Mutating a nanobody against a putative phosphoglycerate mutase

The starting design was a nanobody (VHH) modelled against loops and helices of a putative phosphoglycerate mutase from Actinomycetes. All structures and binding changes described here were computed, and none was confirmed by measurement.

Target sequence: MGTLILVRHAQAEDHETSDPALSDEGRRQAALLGSRLTNSSASAILHGSRRRARQTAEVVAELLHVPLQQTTLLEDRTPFPSLERWDDYPPHRWGFLKGTPEAERDINGEALAEAWRELTARSRDSTLIAVTHAFVVGSFVSHALDAPSDAWMKLPIANTSITELQYSSGEWSAMTVNDTHHLDSL

Starting design: QLQLVESGGGLVQAGGSLRLSCTASGFGYRMGWFRQGPGKEREFVASIEWMSGNTYYADSVKGRFTISRDNAKNTLYLQMNSLKSEDTAVYYCATKEGRGTTTRRPEVYDYWGKGTRVTVSS

Predicted starting complex, target first:
Amino acid sequence: MGTLILVRHAQAEDHETSDPALSDEGRRQAALLGSRLTNSSASAILHGSRRRARQTAEVVAELLHVPLQQTTLLEDRTPFPSLERWDDYPPHRWGFLKGTPEAERDINGEALAEAWRELTARSRDSTLIAVTHAFVVGSFVSHALDAPSDAWMKLPIANTSITELQYSSGEWSAMTVNDTHHLDSL
Amino acid sequence: QLQLVESGGGLVQAGGSLRLSCTASGFGYRMGWFRQGPGKEREFVASIEWMSGNTYYADSVKGRFTISRDNAKNTLYLQMNSLKSEDTAVYYCATKEGRGTTTRRPEVYDYWGKGTRVTVSS
Repeated sequence: MGTLILVRHAQAEDHETSDPALSDEGRRQAALLGSRLTNSSASAILHGSRRRARQTAEVVAELLHVPLQQTTLLEDRTPFPSLERWDDYPPHRWGFLKGTPEAERDINGEALAEAWRELTARSRDSTLIAVTHAFVVGSFVSHALDAPSDAWMKLPIANTSITELQYSSGEWSAMTVNDTHHLDSL
Repeated sequence: QLQLVESGGGLVQAGGSLRLSCTASGFGYRMGWFRQGPGKEREFVASIEWMSGNTYYADSVKGRFTISRDNAKNTLYLQMNSLKSEDTAVYYCATKEGRGTTTRRPEVYDYWGKGTRVTVSS
């Protein structure tokens, strides 16, 4: 049995730098997240390259005392339709899609699909924590459930939310999605 | 073309409450409320990340105002409690389609409503 614990990074500073650090609130969120994860039995914490993801992962790693590893599998990516695939999305979503930064556009979700395959291969018989971004989490849930191409847009994923996917008997199950119980004291 | 329509403004006594609404044909990545008092620059009040529901507030309104949304009705709300005379302003709903690190500056928001007036009397 394997477990993949998906985490959206904590709240970042809201100012003009291109890759801001965690805000004071974000650091409080990350500390609460780490306290909640102390009994997870995770073998490693993976994260993307953005400061907000790395710093969230660092706070959790200090509390869990497990290895920390940066990976391109967890970069900030957003599924984006090729010209012939726009009808996979309802028209009221198109304004949002058009606002996706070019650097984050994953044409037809192909990079996210590869990341899902590689990440799940590593977590089939162990527990991994993956600190990443909202639409990456949504995409991985969609893959776990064999959901339609636009399903990631229907998954609200909050800062430091926990999404737990379990592998058992040849299939993935979503045990929880977007759980923020650790933030209830805030 | 995206249209934003505010409502719910009016005259209210200090200490009172108002609830503003903003309806739209669609929303971008982030929705926000801004306000402009007489002779002042437009200033940030609150924003919500549309999909996740994560919220952000200006220090001057924190604890008194609550931003929320109803995805099914394409409606953004601002619940304003414990109103003060300095809250008197025209309140604007805005949406930011692109993601970015700066979310408190009016110039990064792509679409704006025409505003709704809130007057807080002492």

Residues are numbered sequentially along each chain, not by an antibody scheme. Binder residues T101 to R105 lay along the target loop containing D14, H15 and E16, while binder R99 reached the target's acidic D76 and E104. Binder Y29 rested on target F96 and F135, and binder M51 on target M153. The binder's E49 and S52 engaged target R8, its N54 met target A158 and N159, and its Y56 lay against target Q11. Each candidate was made from the template, meaning the best design up to that point.

1. R99→K changed a binder arginine that formed salt bridges with target D76 and E104, hydrogen-bonded to T78 and lay against P101 and F135. With this mutation, predicted affinity rose sharply, and the candidate became the template. The lysine kept the salt bridges and packing, lost the bond to target T78 and gained a backbone hydrogen bond with target G99. Its shorter side chain may have seated the loop better, despite the like charge of target R52 nearby.

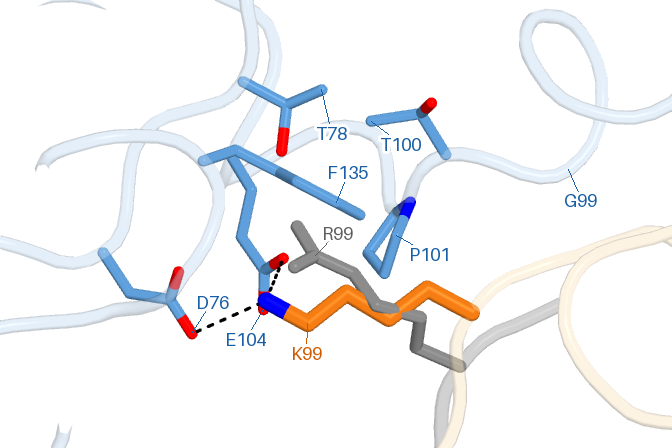
R99→K, with the old side chain in gray, the new one in orange and target residues, including D76, G99 and E104, in blue. These views use one predicted model apiece and draw its polar contacts as dashes; the text counts only contacts that most of the models share.

2. Y29→R and R105→L replaced the tyrosine on target F96 and F135 and an arginine that had no lasting contact in this template. After these mutations, the binder was predicted to bind far more loosely. It could not be placed reliably on the target, so its new contacts were unknown. Putting a charge against the phenylalanines may have been costly, but neither mutation was tested alone.

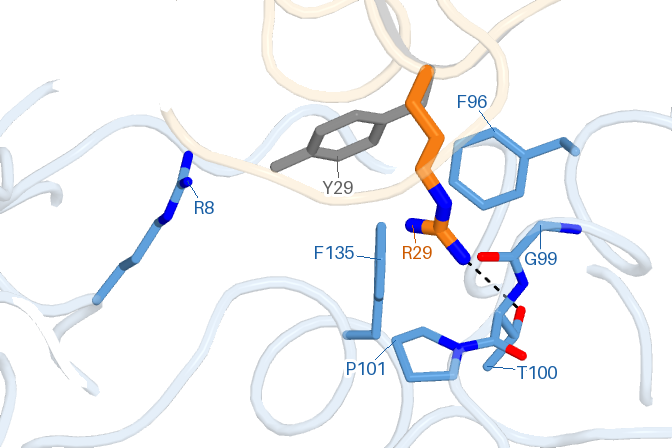
Y29→R, shown with target residues including F96 and F135.

3. T55→I and R104→L changed a threonine that grazed target Q11 and an arginine that lay against target D14 in a salt bridge. In this variant, the binder's modelled hold was stronger, and both mutations entered the template. L104 still rested on target D14, which gained a hydrogen bond from binder T102, and the I55 backbone bonded to target Q11. The salt bridge thus appeared dispensable, though either mutation could have supplied the gain.

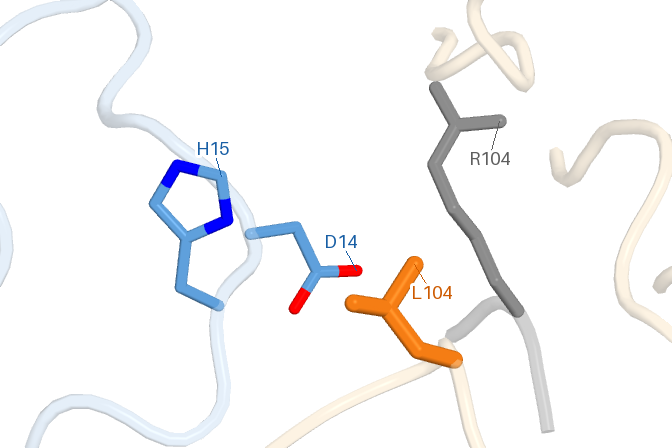
R104→L, shown with target D14 and H15.

4. K99→R and L104→R restored the original arginines, replacing the lysine paired with target D76 and E104 and the leucine on target D14. With these mutations, computed affinity fell steeply. R104 regained its salt bridge, while R99 bonded to target T78 and paired with E104 but not D76. This agreed with the earlier preference for lysine at binder position 99, although position 104 may also have contributed.

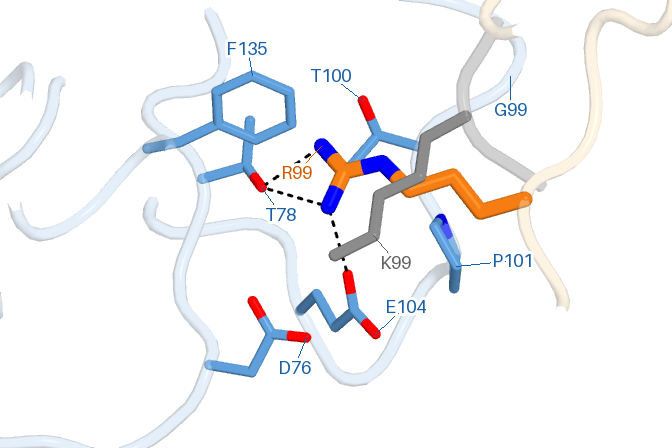
K99→R, shown with target residues including D76, T78 and E104.

5. M51→F and K99→P replaced a methionine now lying on target K154 and P156 and the lysine bridging target D76 and E104. After this pair, binding was expected to be much looser. F51 kept only target P156, and P99 touched target F96, T100 and F135 without any salt bridge. Proline has no charge and restricts the backbone, so it plausibly caused part of the loss.

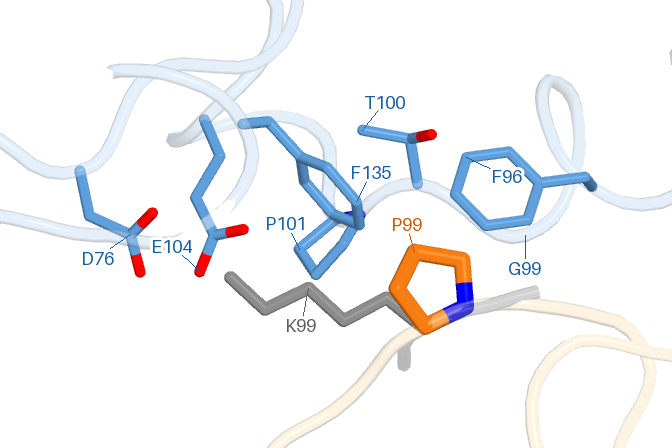
K99→P, shown with target residues including D76, F96, E104 and F135.

6. T101→G removed a binder side chain that had no persistent target contact in the template. In this variant, the predicted hold was essentially unchanged, and the template was kept. The glycine found no partner either, although neighbouring T102 came to rest on target E16. The threonine at 101 apparently contributed little.

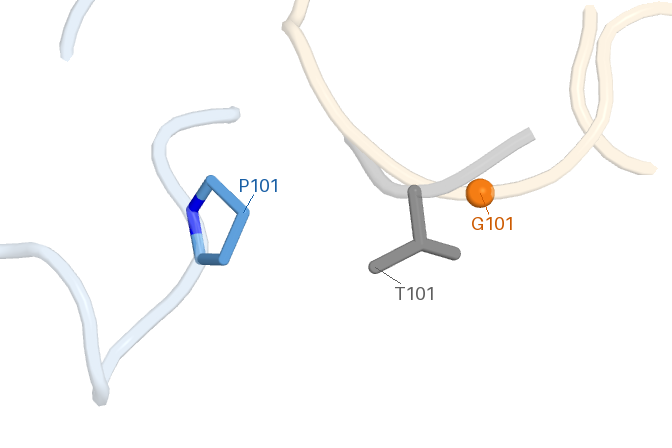
Binder T101→G, shown with target P101.

7. N54→H and T103→N altered an asparagine that touched target A158 and hydrogen-bonded to N159, and a threonine that bonded to target D14 through both backbone and side chain. With these mutations, predicted affinity dropped greatly. No dependable model of the complex emerged. Hydrogen bonds require precise geometry, so even polar replacements may have disrupted them, at either site or both.

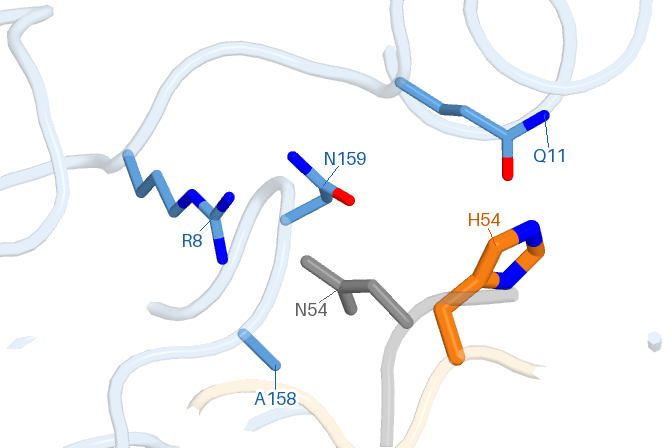
N54→H, shown with target R8, Q11, A158 and N159.

8. M51→W enlarged the binder residue lying on target K154 and P156. After this mutation, the binder was predicted to bind more loosely. The tryptophan touched only P156, and binder N54 lost its packing against target N159. The rigid ring probably fitted this surface less well than flexible methionine and disturbed the neighbouring contact.

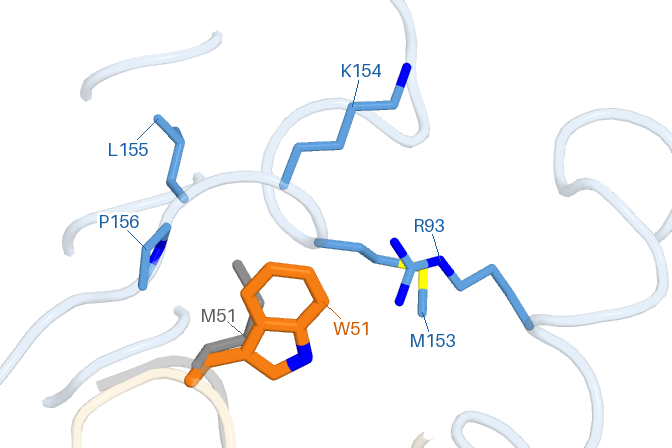
M51→W, shown with target residues including M153, K154 and P156.

9. V108→T introduced a hydroxyl at a binder position with no regular target contact. In this variant, the computed hold stayed about the same, and the mutation was not carried forward. T108 likewise did not engage the target, though binder K99 gained packing on target P101. A swap of similar size outside the interface presumably had little to disturb.

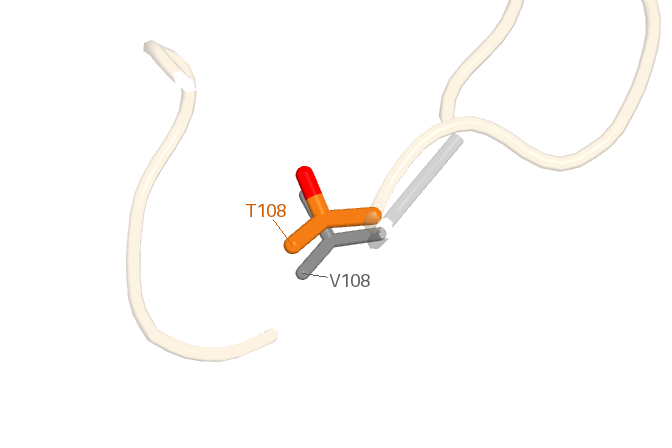
V108→T, with no target residue near enough to be drawn.

10. N54→W and Y56→F replaced the asparagine bonded to target N159 and a tyrosine that lay on target Q11 and D14 and bonded to the A12 backbone. With these mutations, modelled affinity fell a long way. W54 bonded to target Q11 and touched A158 and L183, while F56 kept only Q11. The bonds to target N159 and A12 disappeared, as did that from binder I55 to target Q11. The added hydrophobic surface apparently could not make up for this polar network.

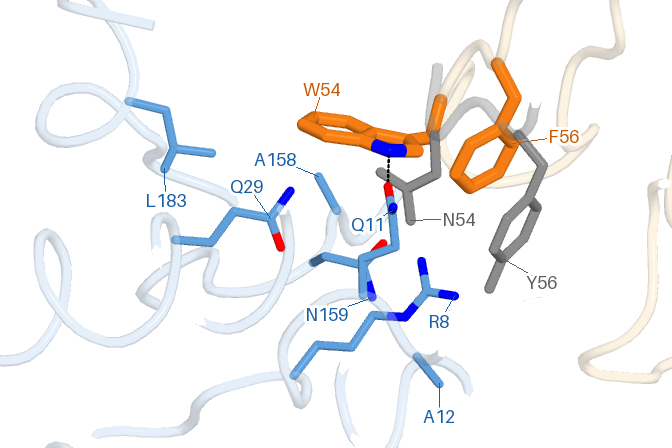
N54→W and Y56→F, shown with target residues including Q11, A12, N159 and L183.

11. T102→V exchanged a threonine hydrogen-bonded to target D14 for a nonpolar residue of similar shape. After this mutation, the binder was expected to bind much as before, and the template stood. The valine leaned on target H15 and E16, while binder K99 gained contact with target F135 and was no longer close to R52. These changes may have offset the lost bond.

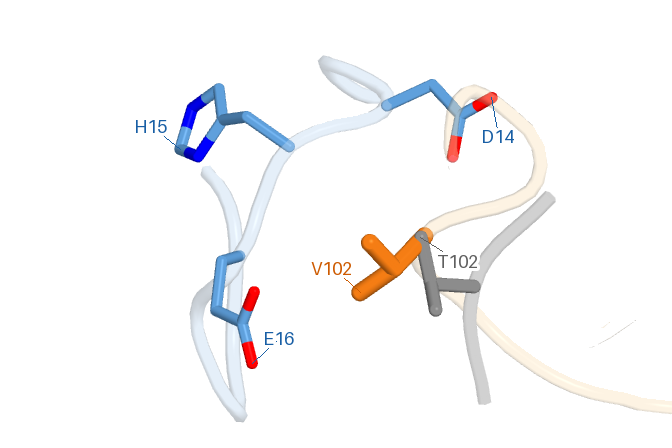
T102→V, shown with target D14, H15 and E16.

12. G100→K and T101→I changed a binder glycine whose backbone bonded to that of target G99 and a threonine with no stable partner. In this variant, the predicted hold was far weaker. I101 reached target P20, but K100 made no lasting contact, and the bonds from binder I55 and Y56 to target Q11 and A12 were also lost. The loop may have needed glycine's flexibility at 100, although bulk at 101 could also have shifted it.

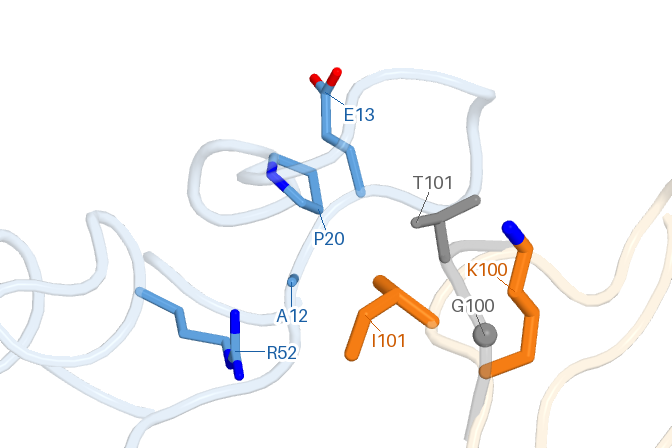
G100→K and T101→I, with the old binder overlaid on the new pose beside target A12, E13, P20 and R52.

13. T103→I and L104→P replaced the threonine hydrogen-bonded to target D14 and the leucine resting on that same aspartate. With these mutations, computed affinity declined sharply. P104 still touched target D14, but I103 lay against target E16 and made none of the threonine's bonds. Loss of the hydroxyl and proline's backbone restraint were both plausible causes.

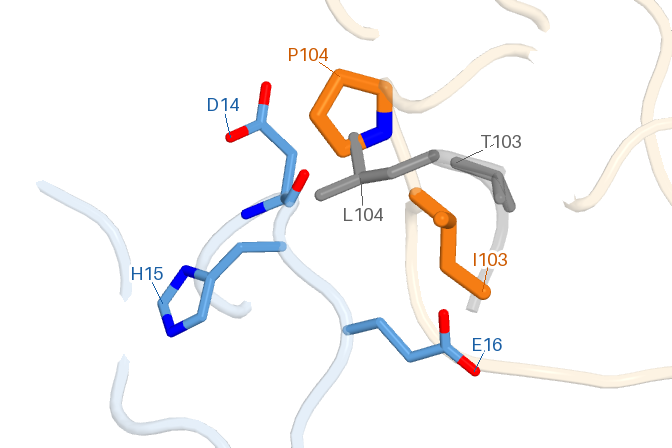
T103→I and L104→P, shown with target D14, H15 and E16.

14. N54→S and G98→Y shortened the asparagine at target A158 and N159 and enlarged a glycine that only brushed target F96 and G99. After these mutations, modelled binding was much looser. S54 kept a hydrogen bond to target N159 but lost the packing and the bond to its backbone. Y98 met target K98 and G99, while binder Y29 left target F135. Either a weaker anchor or displacement by the new ring could have been responsible.

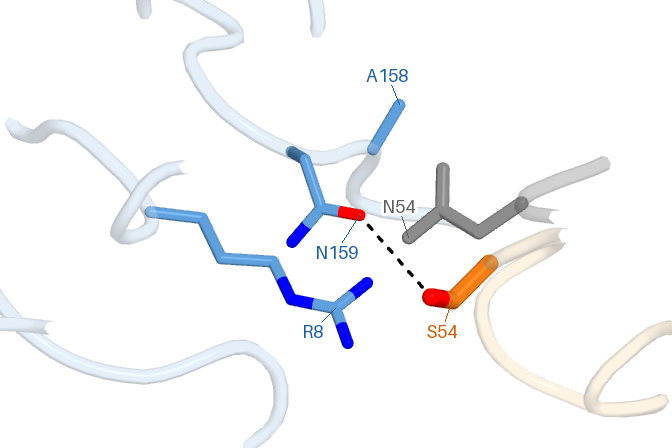
N54→S, shown with target R8, A158 and N159.

15. M51→S and S52→G trimmed the methionine on target K154 and P156 and the serine on target A158. In this variant, the binder's predicted hold was stronger, and it became the template. S51 sat against target P156 and A158, and G52 had no consistent contact. Binder W50 gained target M153 and K154, and binder F27 reached target R93, although N54 lost part of its contact with target N159. Together, the smaller residues may have let the binder's aromatic rings settle closer.

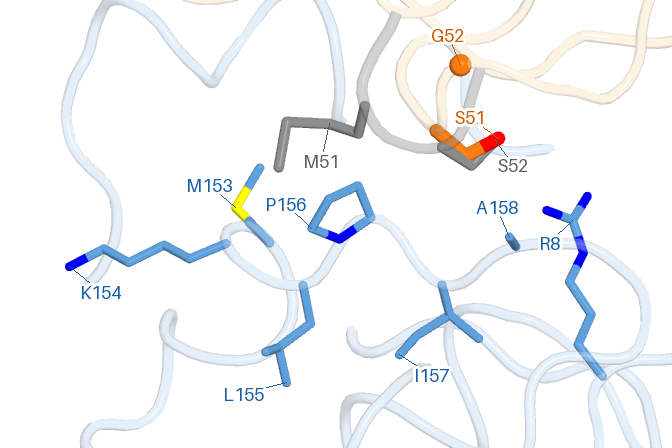
M51→S and S52→G, shown with target residues including M153, K154, P156 and A158.

16. E49→Y replaced the glutamate that formed a salt bridge with target R8. With this mutation, predicted affinity fell steeply. The tyrosine scarcely reached R8, binder W50 shifted from target M153 and K154 to F135, and binder S51 lost target A158. As a lone mutation, this was good evidence that the charge pair mattered, perhaps also by positioning the adjacent residues.

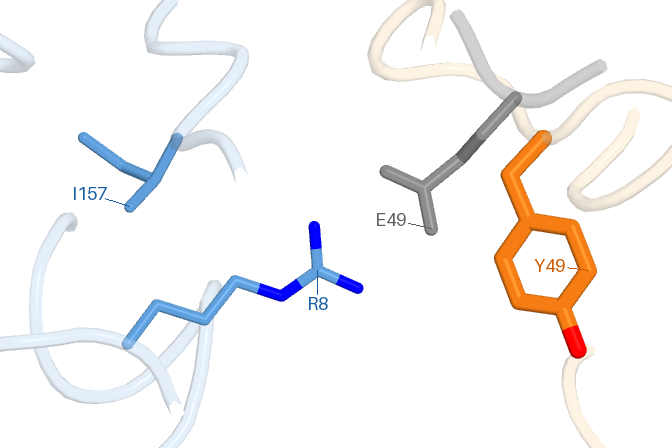
E49→Y, shown with target R8 and I157.

17. E97→L removed the charge from a binder residue lying against target G95. After this mutation, the binder was predicted to bind about as before, and the template kept its glutamate. The leucine made the same contact, and binder K99 gained packing on target F135. This position seemed to supply surface contact that did not depend on charge.

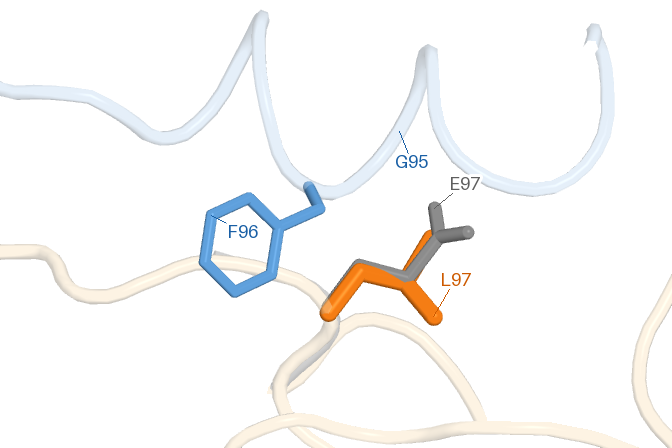
E97→L, shown with target G95 and F96.

18. I55→T and G98→N changed the isoleucine whose backbone bonded to target Q11 and the glycine skimming target F96 and G99. In this variant, the computed hold was weaker. T55 kept the backbone bond and N98 only grazed target G99, so the local contacts did not explain the loss. Binder F27 lost target R93, however, and binder W50 lost target M153 and K154, suggesting a wider shift in seating.

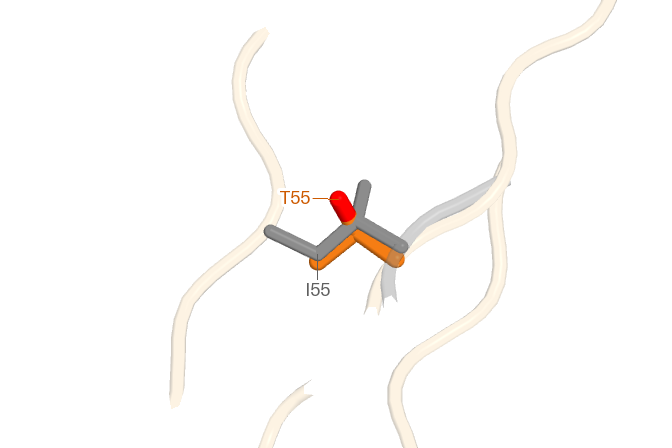
I55→T, with no target residue close enough to appear.

The best design overall was candidate 15, which carried M51→S, S52→G, T55→I, R99→K and R104→L. It was predicted to bind far better than the starting design, and its interface was modelled with confidence.

Final design: QLQLVESGGGLVQAGGSLRLSCTASGFGYRMGWFRQGPGKEREFVASIEWSGGNIYYADSVKGRFTISRDNAKNTLYLQMNSLKSEDTAVYYCATKEGKGTTTLRPEVYDYWGKGTRVTVSS

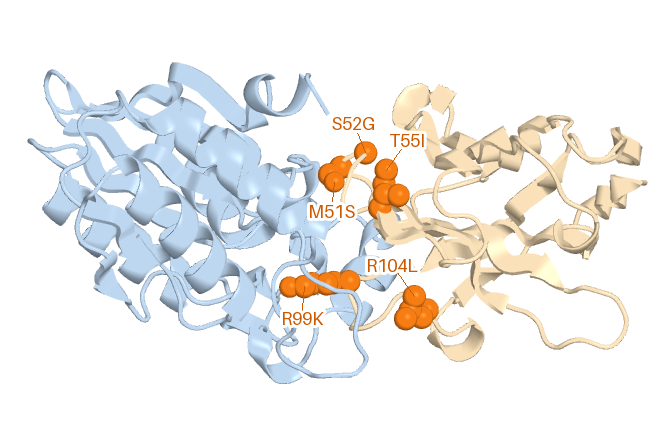
The whole final complex, with the target in pale blue, the binder in pale orange and the side chains that differ from the start as orange spheres.

For this target, the predictions favored a binder with charged anchors: glutamate at 49 facing target R8, and lysine rather than arginine at 99 facing target D76 and E104. Single mutations supported both choices. They also favored hydrogen bonding from binder N54 to target N159, Y56 to the target A12 backbone and T103 to target D14, although that evidence came from paired mutations.

The favored packing came from binder F27 and Y29 around target F96, and from binder W50 along target M153 to P156. It went with small residues at binder positions 51 and 52, isoleucine at 55 together with leucine at 104, and glycines retained at 98 and 100. Binder positions 97, 101, 102 and 108 each tolerated the mutation tried there alone. The predictions argued against large rings at 51, removing the anchoring charges or trading hydrogen bonds for bulk, and, less certainly, against proline at 99 or 104 and a charge at 29.